Researcher: What surface does the binder cover on our target, a bacterial LapB repeat-containing protein? The binder is an antibody Fv, and the target sequence may be just one domain.

Target: AISYPKNSTVDSQQFYTDVNAATDDGSPITSDFDTVVDFSTAGNYTVTLNSVNSDGVEANPVTVTVTVE

Starting design: VH: EVQLLESGGGLVQPGGSLRLSCAASGFTFSKNVMSWVRQAPGKGLEWVSSINTSGITTYYADSVKGRFTISRDNSKNTLYLQMNSLRAEDTAVYYCARLENSSGLGLYSMDVWGQGTTVTVSS VL: QAVLTQPASLSASPGASASLTCTLRSGISVGKNFIYWYQQKPGSPPQYLLRYYSDSIKQQGSGVPSRFSGSKDASANAGILLISGLQSEDEADYYCMIGTSIVFVFGGGTKLTVL

Structure prediction before any mutation:
């Protein structure tokens, strides 16, 4: 879980850094951060992070709660 | 049906400013991430800018950072691009594009494009 | 030092296959990127074709014929768009794209001529 003030200008790369999102093998992280999070409206937003492993198989998604306050 | 229509292009001198609009219809505009992509005459596609669904988070190509501002008005179903300090190399057809995340996985494809609006920066 | 490099042109016969390559710059691995493909016909905006990461993780654009498919050549660090059973309507410019989040880079494009 992570919290940001209202009207924060956090982009997706900063978000991944803030929550320590990374894969063991450097495979990409994707998420619906830019679809789901509304920094103008206080509330809790559920962001889904996705990755693939080195065999090209999608790993189980992980959710992170982003609180805008 | 689903449509995007750009407007606001024209002829402008170097150093000038121009504001592009993209009117959206046929879908719930506020639920889609949007982008601007440009194409110089006889050249390829260049991504310019993207904006999240709320309009707060914006992304820019290095070539336009500090000069262009993307924005949206979800109540008017309209995407904007404010272009300042225009240069000759900004001459292009500017397309607005809808980013689709149908998988829910953050794998965005540009599935709907407008017909483009032409910007010419010339002395 | 372009991020994505595509040959400027390619010719192929009707009914044959065309392999369009999209080579990633040294330091960016094709194996760790989703490769997106777009088709553009003269006078028209681009249209989304498909994306490819692996045979199990890929997506065909809506209404895009199955004769369009993606693959990768790891030894060449390249994404590949394969168009089989070429038709005259396939004559177009083809662009590859990669991205992270909603930040993107396009290749320079390949003009495919069907002779």
């Amino acid at each position: 879980a992570i919290s940001y003030p209202k009207n924060s200008t956090v982009d997706s790369q900063q978000f991944y850094t803030d929550v320590n999102a990374a894969t063991d093998d450097g495979s990409p992280i994707t998420s619906d951060f830019d679809t789901v999070v509304d920094f103008s409206t206080a509330g809790n937003y559920t962001v889904t992070l996705n990755s693939v492993n080195s065999d090209g198989v999608e790993a189980n998604p992980v959710t992170v709660t982003v609180t805008v306050e | 049906e689903v449509q995007l229509l750009e407007s606001g292009g024209g002829l402008v001198q170097p150093g000038g400013s121009l504001r592009l609009s993209c009117a959206a219809s046929g879908f719930t505009f506020s639920k889609n991430v949007m982008s601007w992509v440009r194409q110089a005459p006889g050249k390829g596609l260049e991504w310019v800018s993207s904006i999240n669904t709320s309009g707060i988070t914006t992304y820019y190509a290095d070539s336009v950072k500090g000069r262009f501002t993307i924005s949206r008005d979800n109540s008017k179903n309209t995407l904007y691009l404010q272009m300042n300090s225009l240069r000759a190399e900004d001459t292009a057809v500017y397309y607005c594009a809808r980013l689709e995340n149908s998988s829910g996985l953050g794998l965005y494809s540009m599935d709907v494009w407008g017909q483009g609006t032409t910007v010419t920066v010339s002395s | 030092q372009a991020v994505l490099t595509q040959p400027a042109s390619l010719s192929a016969s009707p009914g044959a296959s065309a392999s369009l390559t999209c080579t990633l710059r040294s330091g960016i691995s094709v194996g760790k990127n989703f490769i997106y493909w777009y088709q553009q016909k003269p006078g028209s905006p681009p249209q989304y074709l498909l994306r490819y990461y692996s045979d199990s993780i890929k997506q065909q654009g809506s209404g895009v014929p199955s004769r369009f498919s993606g693959s990768k050549d790891a030894s060449a660090n390249a994404g590949i768009l394969l168009i089989s059973g070429l038709q005259s309507e396939d004559e177009a410019d083809y662009y590859c794209m990669i991205g992270t989040s909603i930040v993107f880079v396009f290749g320079g494009g390949t003009k495919l001529t069907v002779l």

Modeller: It covers mostly loops, with short stretches of helix and strand, rich in aspartate, serine and threonine. Every structure and binding effect here is a prediction, presumably a reasonable guess, and none is a measurement. H: and L: mark the antibody's heavy and light chains, target residues have no prefix, and numbering is sequential along each chain. Each mutant is compared with the working design, the best so far.

Researcher: What does H:L105T do in CDR-H3?

Modeller: It is expected to help, and it enters the working design. The leucine rests against N50 and E58 while its backbone hydrogen-bonds to T30 and N50. Threonine keeps those bonds but gives up the packing, and L:F34 now meets P28. A smaller, more polar residue may let the antibody settle better on this polar patch.

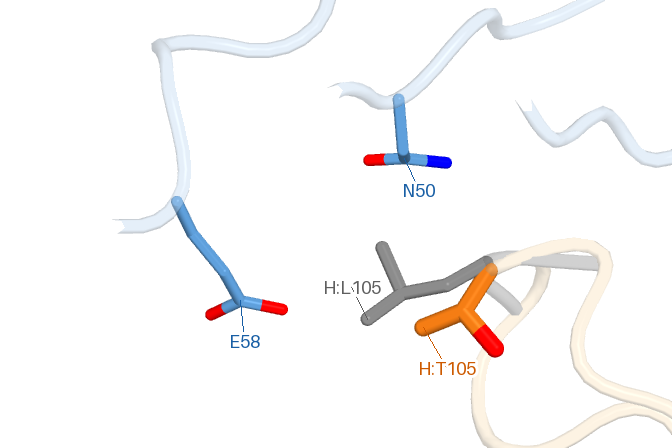
H:L105T near N50 and E58, with the old side chain gray, the new one orange and target residues blue. In every panel, a dashed line is a polar contact in that particular model; the text goes by what most predictions agree on, which may be fewer bonds.

Researcher: And L:I102R, in CDR-L3?

Modeller: That is predicted to be very damaging. The isoleucine lies against D34, whereas the mutant has no reliable placement on the target. Arginine might seem a natural partner for aspartate, but there may be too little room for it.

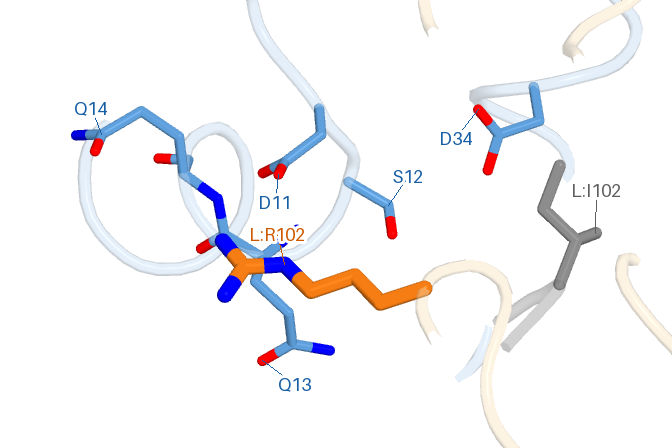
L:I102R laid onto the working design's pose, near D11, S12, Q13 and D34.

Researcher: How does H:T53K fare in CDR-H2?

Modeller: It is expected to hurt badly. The threonine makes a backbone-to-backbone hydrogen bond with D34, bonds to the backbone of T35 and nestles against that residue. With lysine the complex is uncertain, perhaps because a long, flexible chain cannot reproduce such a close fit.

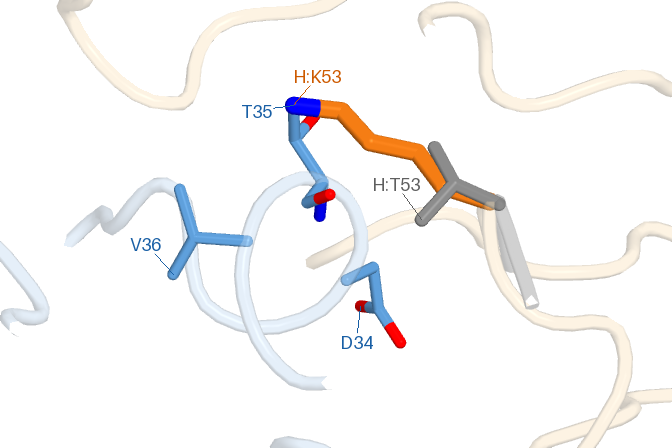
H:T53K overlaid on the working design's pose, with D34, T35 and V36.

Researcher: What about H:L107D in CDR-H3?

Modeller: This mutation is predicted to be severely damaging. Leucine covers T30, and no dependable binding arrangement emerges with aspartate. It probably replaces a nonpolar contact with a charge that is costly to shield from water.

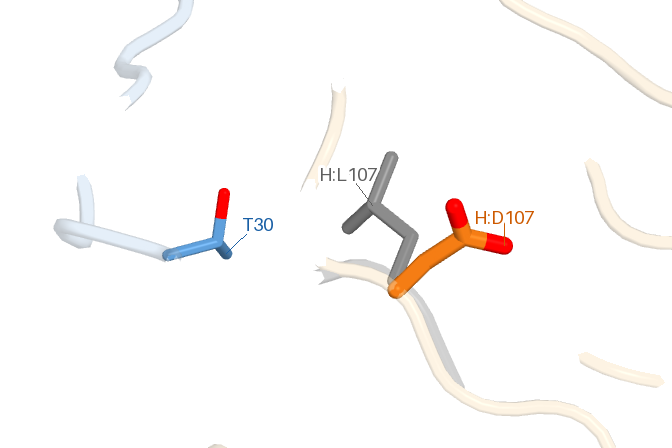
H:L107D beside T30.

Researcher: Back in CDR-H2, what happens with H:T53R?

Modeller: It is expected to hurt a great deal. Threonine's close hold on D34 and T35 gives way to an unresolved interface. As with lysine, any attraction to the acidic surface seems insufficient to make up for the added length.

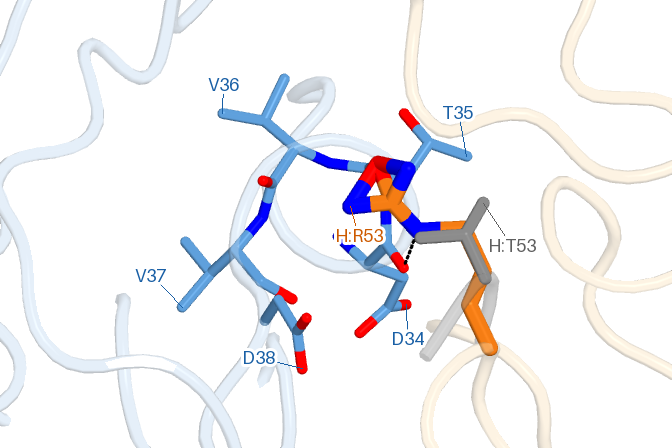
H:T53R with the target stretch from D34 to D38.

Researcher: And H:I56S, in the same loop?

Modeller: It is predicted to be advantageous and is carried forward. Isoleucine leans on F39 and S40; serine still touches F39 and adds a hydrogen bond to its backbone. Nearby, H:N52 gains a bond to the V37 backbone and H:S54 gains one to D38, although H:T57 loses its bond to the V10 backbone. The small hydroxyl side chain plausibly lets the loop fit more closely along V37 to F39.

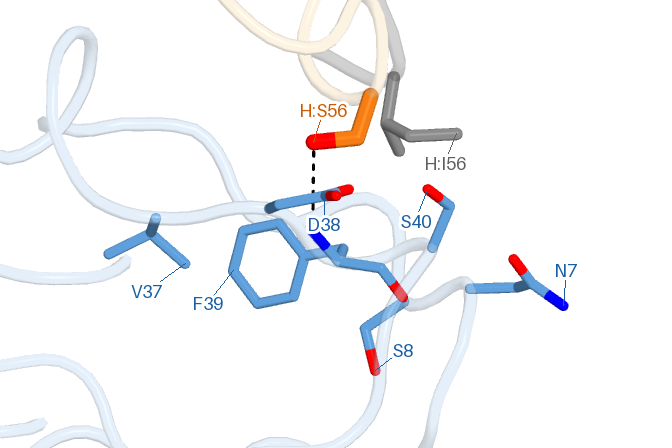
H:I56S among N7, S8 and V37 to S40.

Researcher: What is the effect of L:I57D in CDR-L2?

Modeller: It is expected to hurt severely. Isoleucine sits against V52 and E58, and the mutant cannot be positioned with confidence. Aspartate would offer the valine little nonpolar surface and could repel the glutamate.

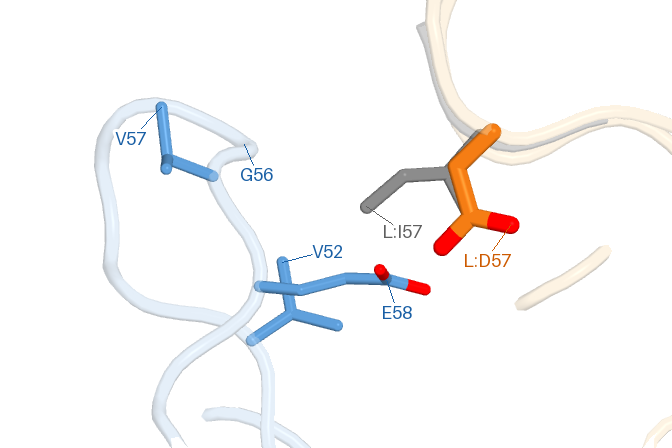
L:I57D laid onto the working design's pose, near V52, G56, V57 and E58.

Researcher: How about H:Y59D in CDR-H2?

Modeller: That is predicted to be highly damaging. Tyrosine lies against D11 and D34, and hydrogen-bonds to D34 and to both the side chain and backbone of S12. The mutant's contacts are uncertain, but aspartate probably falls short of these partners while bringing negative charge toward two acids.

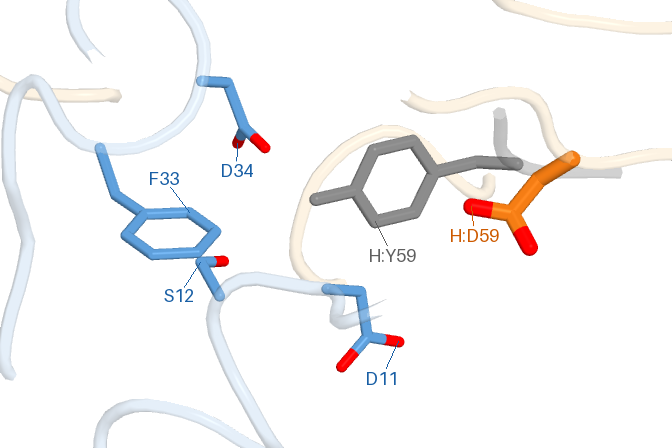
H:Y59D with D11, S12, F33 and D34.

Researcher: What does H:T53D do?

Modeller: It too is expected to hurt badly, leaving no trustworthy picture of the contacts with D34 and T35. Both charges fare poorly here, and aspartate is short, so length cannot be the whole explanation. The site seems to favor threonine's compact, neutral, branched shape.

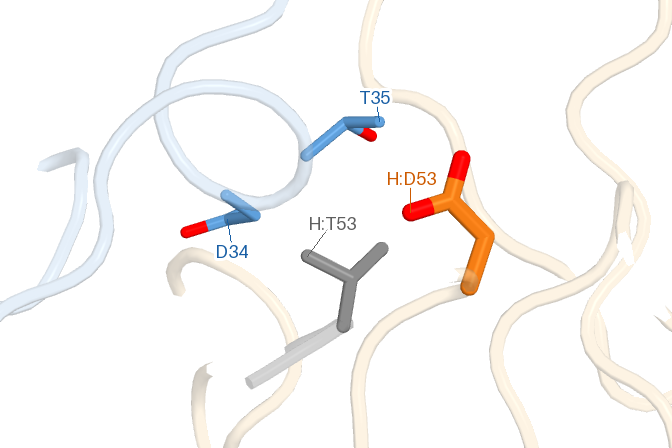
H:T53D beside D34 and T35.

Researcher: And H:T57N, also in CDR-H2?

Modeller: It is predicted to be damaging, so threonine stays. Asparagine gives up the packing against D11, but bonds to the V10 backbone and touches F39. That looks like a fair exchange, and the contacts alone do not explain the result.

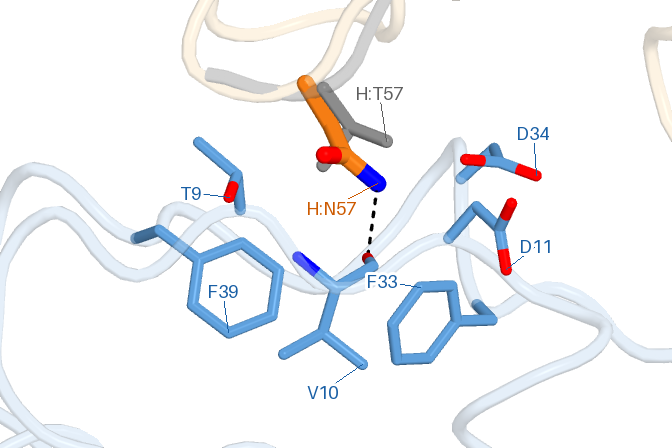
H:T57N near V10, D11 and F39.

Researcher: What comes of L:I102H in CDR-L3?

Modeller: It is expected to hurt greatly. No credible arrangement replaces the isoleucine's contact with D34. Histidine and arginine are both more polar than isoleucine and differently shaped, which suggests a preference for a compact aliphatic group even beside an acid.

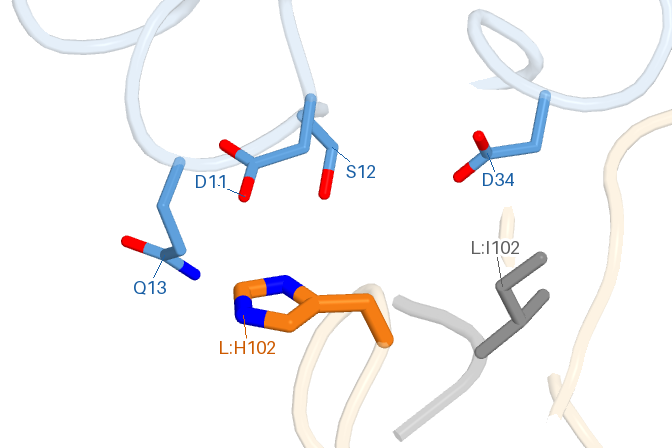
L:I102H overlaid on the working design's pose, with D11, S12, Q13 and D34.

Researcher: How does H:Y59R compare with the working design?

Modeller: It is predicted to be very damaging. Arginine stays against D11 and forms a salt bridge with it, but loses tyrosine's contacts with S12 and D34. Hydrogen bonds shift elsewhere too: H:T57, H:T105 and L:S101 gain bonds to the backbones of V10, S31 and S12, while H:N52 loses V37, H:T105 loses N50 and H:Y108 loses the T35 backbone. The salt bridge apparently cannot replace what the ring and hydroxyl provide.

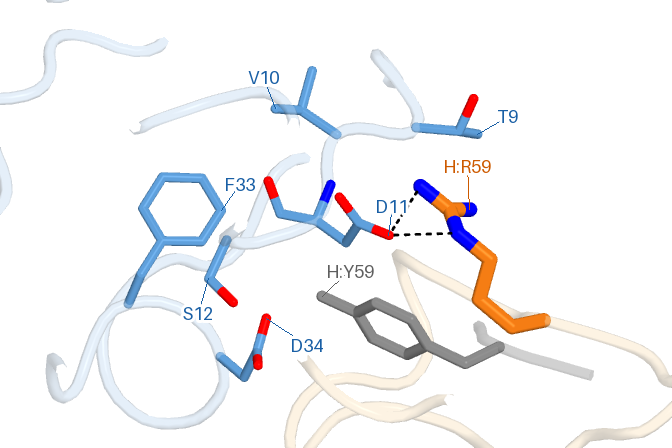
H:Y59R with T9 to S12, F33 and D34.

Researcher: What about H:T57Y?

Modeller: This one is expected to hurt severely. Threonine rests on D11, while the tyrosine mutant finds no convincing position. The ring may crowd the loop, though the milder setback with asparagine suggests that threonine's shape matters as well as its size.

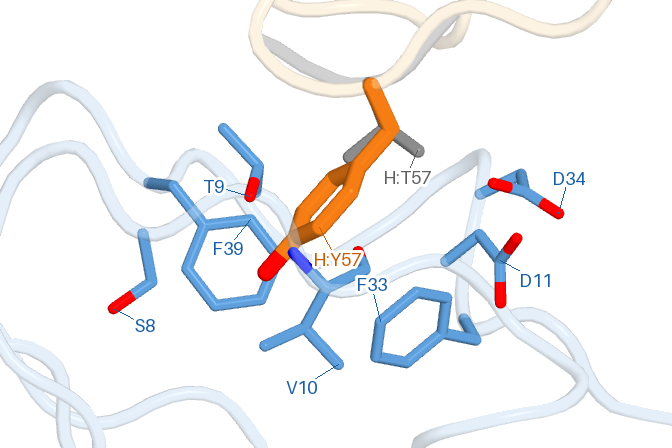
H:T57Y laid onto the working design's pose, near V10, D11, F33 and F39.

Researcher: And H:S54V, in that same loop?

Modeller: It is predicted to be strongly damaging. Serine touches D38 and hydrogen-bonds to it; with valine, the binding geometry is unclear. Valine has no hydroxyl to offer and would probably press methyl groups against the carboxylate.

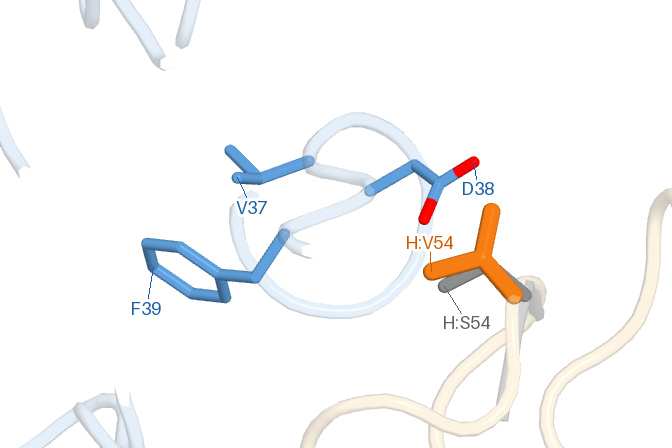
H:S54V overlaid on the working design's pose, beside V37, D38 and F39.

Researcher: What happens with H:S56Y?

Modeller: It is expected to hurt, and serine is retained. Tyrosine hydrogen-bonds to N7 and spreads over N7, F39 and S40. However, the bond to the F39 backbone disappears, as do those from H:N52 to V37 and H:S54 to D38, while H:T57 regains V10. This resembles the isoleucine pattern, supporting the idea that bulk here disturbs the neighbors' bonds.

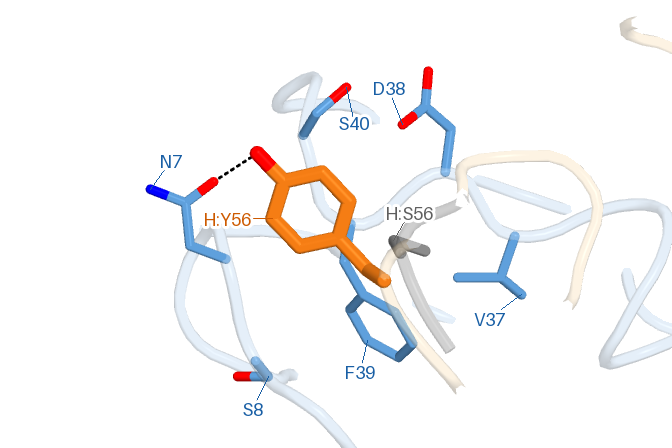
H:S56Y among N7, S8 and V37 to S40.

Researcher: How does H:V33D fare in CDR-H1?

Modeller: It is predicted to be highly damaging. Valine abuts D34, and the mutant yields no well-defined complex. Repulsion between two closely placed carboxylates is a likely cause.

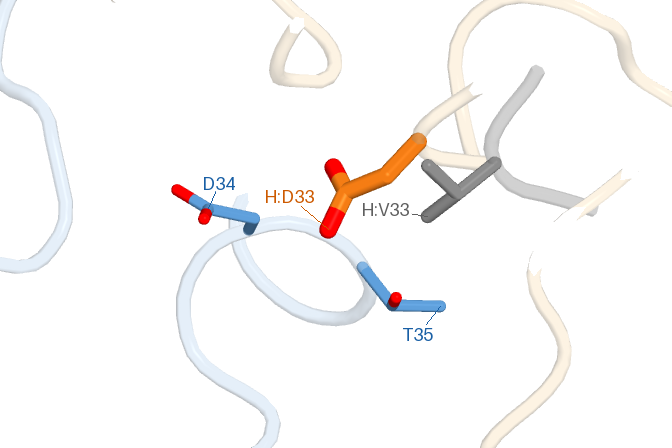
H:V33D beside D34 and T35.

Researcher: And H:N52H in CDR-H2?

Modeller: That is expected to hurt a great deal. Asparagine fits against D34 and bonds to the V37 backbone, whereas histidine leaves the docking in doubt. It can also form hydrogen bonds, but its larger ring may not match the amide's geometry.

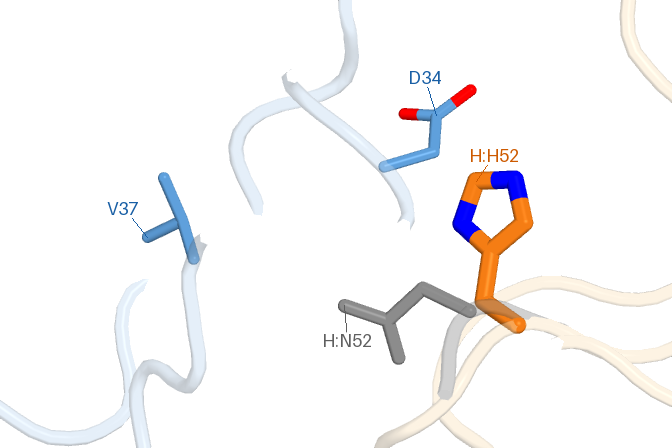
H:N52H with D34 and V37.

Researcher: What does H:G104H do in CDR-H3?

Modeller: It is predicted to be advantageous and joins the working design. Glycine only grazes D32 and N50, and histidine brushes those two and T48 just as lightly. Such faint contacts do not account for the gain.

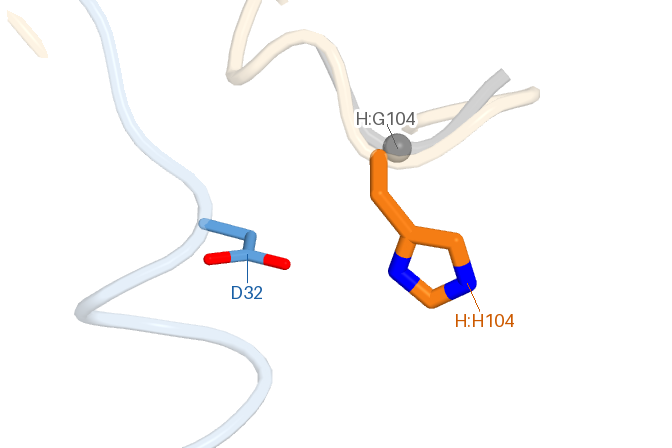
H:G104H near D32.

Researcher: Which design comes out best overall?

Modeller: The one combining H:I56S, H:G104H and H:L105T. It is predicted to be far better than the start, with moderate confidence in its interface.

Its sequences are: VH: EVQLLESGGGLVQPGGSLRLSCAASGFTFSKNVMSWVRQAPGKGLEWVSSINTSGSTTYYADSVKGRFTISRDNSKNTLYLQMNSLRAEDTAVYYCARLENSSHTGLYSMDVWGQGTTVTVSS VL: QAVLTQPASLSASPGASASLTCTLRSGISVGKNFIYWYQQKPGSPPQYLLRYYSDSIKQQGSGVPSRFSGSKDASANAGILLISGLQSEDEADYYCMIGTSIVFVFGGGTKLTVL

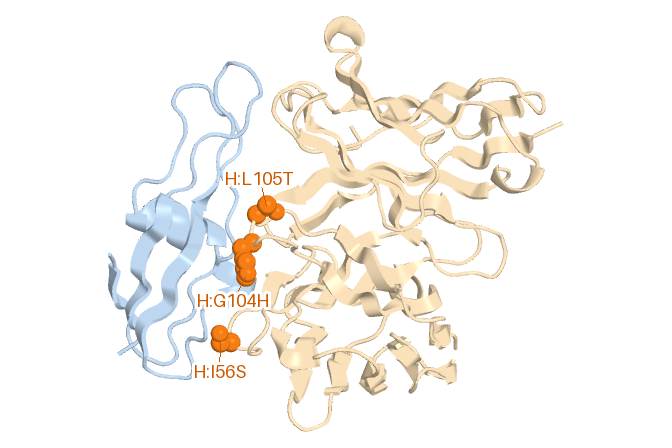
The whole final complex, with the target pale blue, the binder pale orange and the side chains from H:I56S, H:G104H and H:L105T as orange spheres.

Researcher: So what does this target want from a binder?

Modeller: The predictions favor close-fitting, neutral side chains around D34: aliphatic ones at H:V33 and L:I102, and a ring with a hydroxyl at H:Y59, which also reaches S12. From D34 to F39, they favor the small hydrogen-bonding residues H:N52, H:T53, H:S54 and H:S56, with H:T57 resting on D11. Farther along, they favor nonpolar cover from H:L107 on T30 and L:I57 on V52, together with threonine at H:105 and, for unclear reasons, histidine at H:104.

They argue against adding bulk to CDR-H2 or putting charge in place of these neutral contacts. Although the surface is acidic, every lysine or arginine substitution here is predicted to be very damaging, as is every aspartate. Shape and well-placed hydrogen bonds appear to matter more than opposite charge.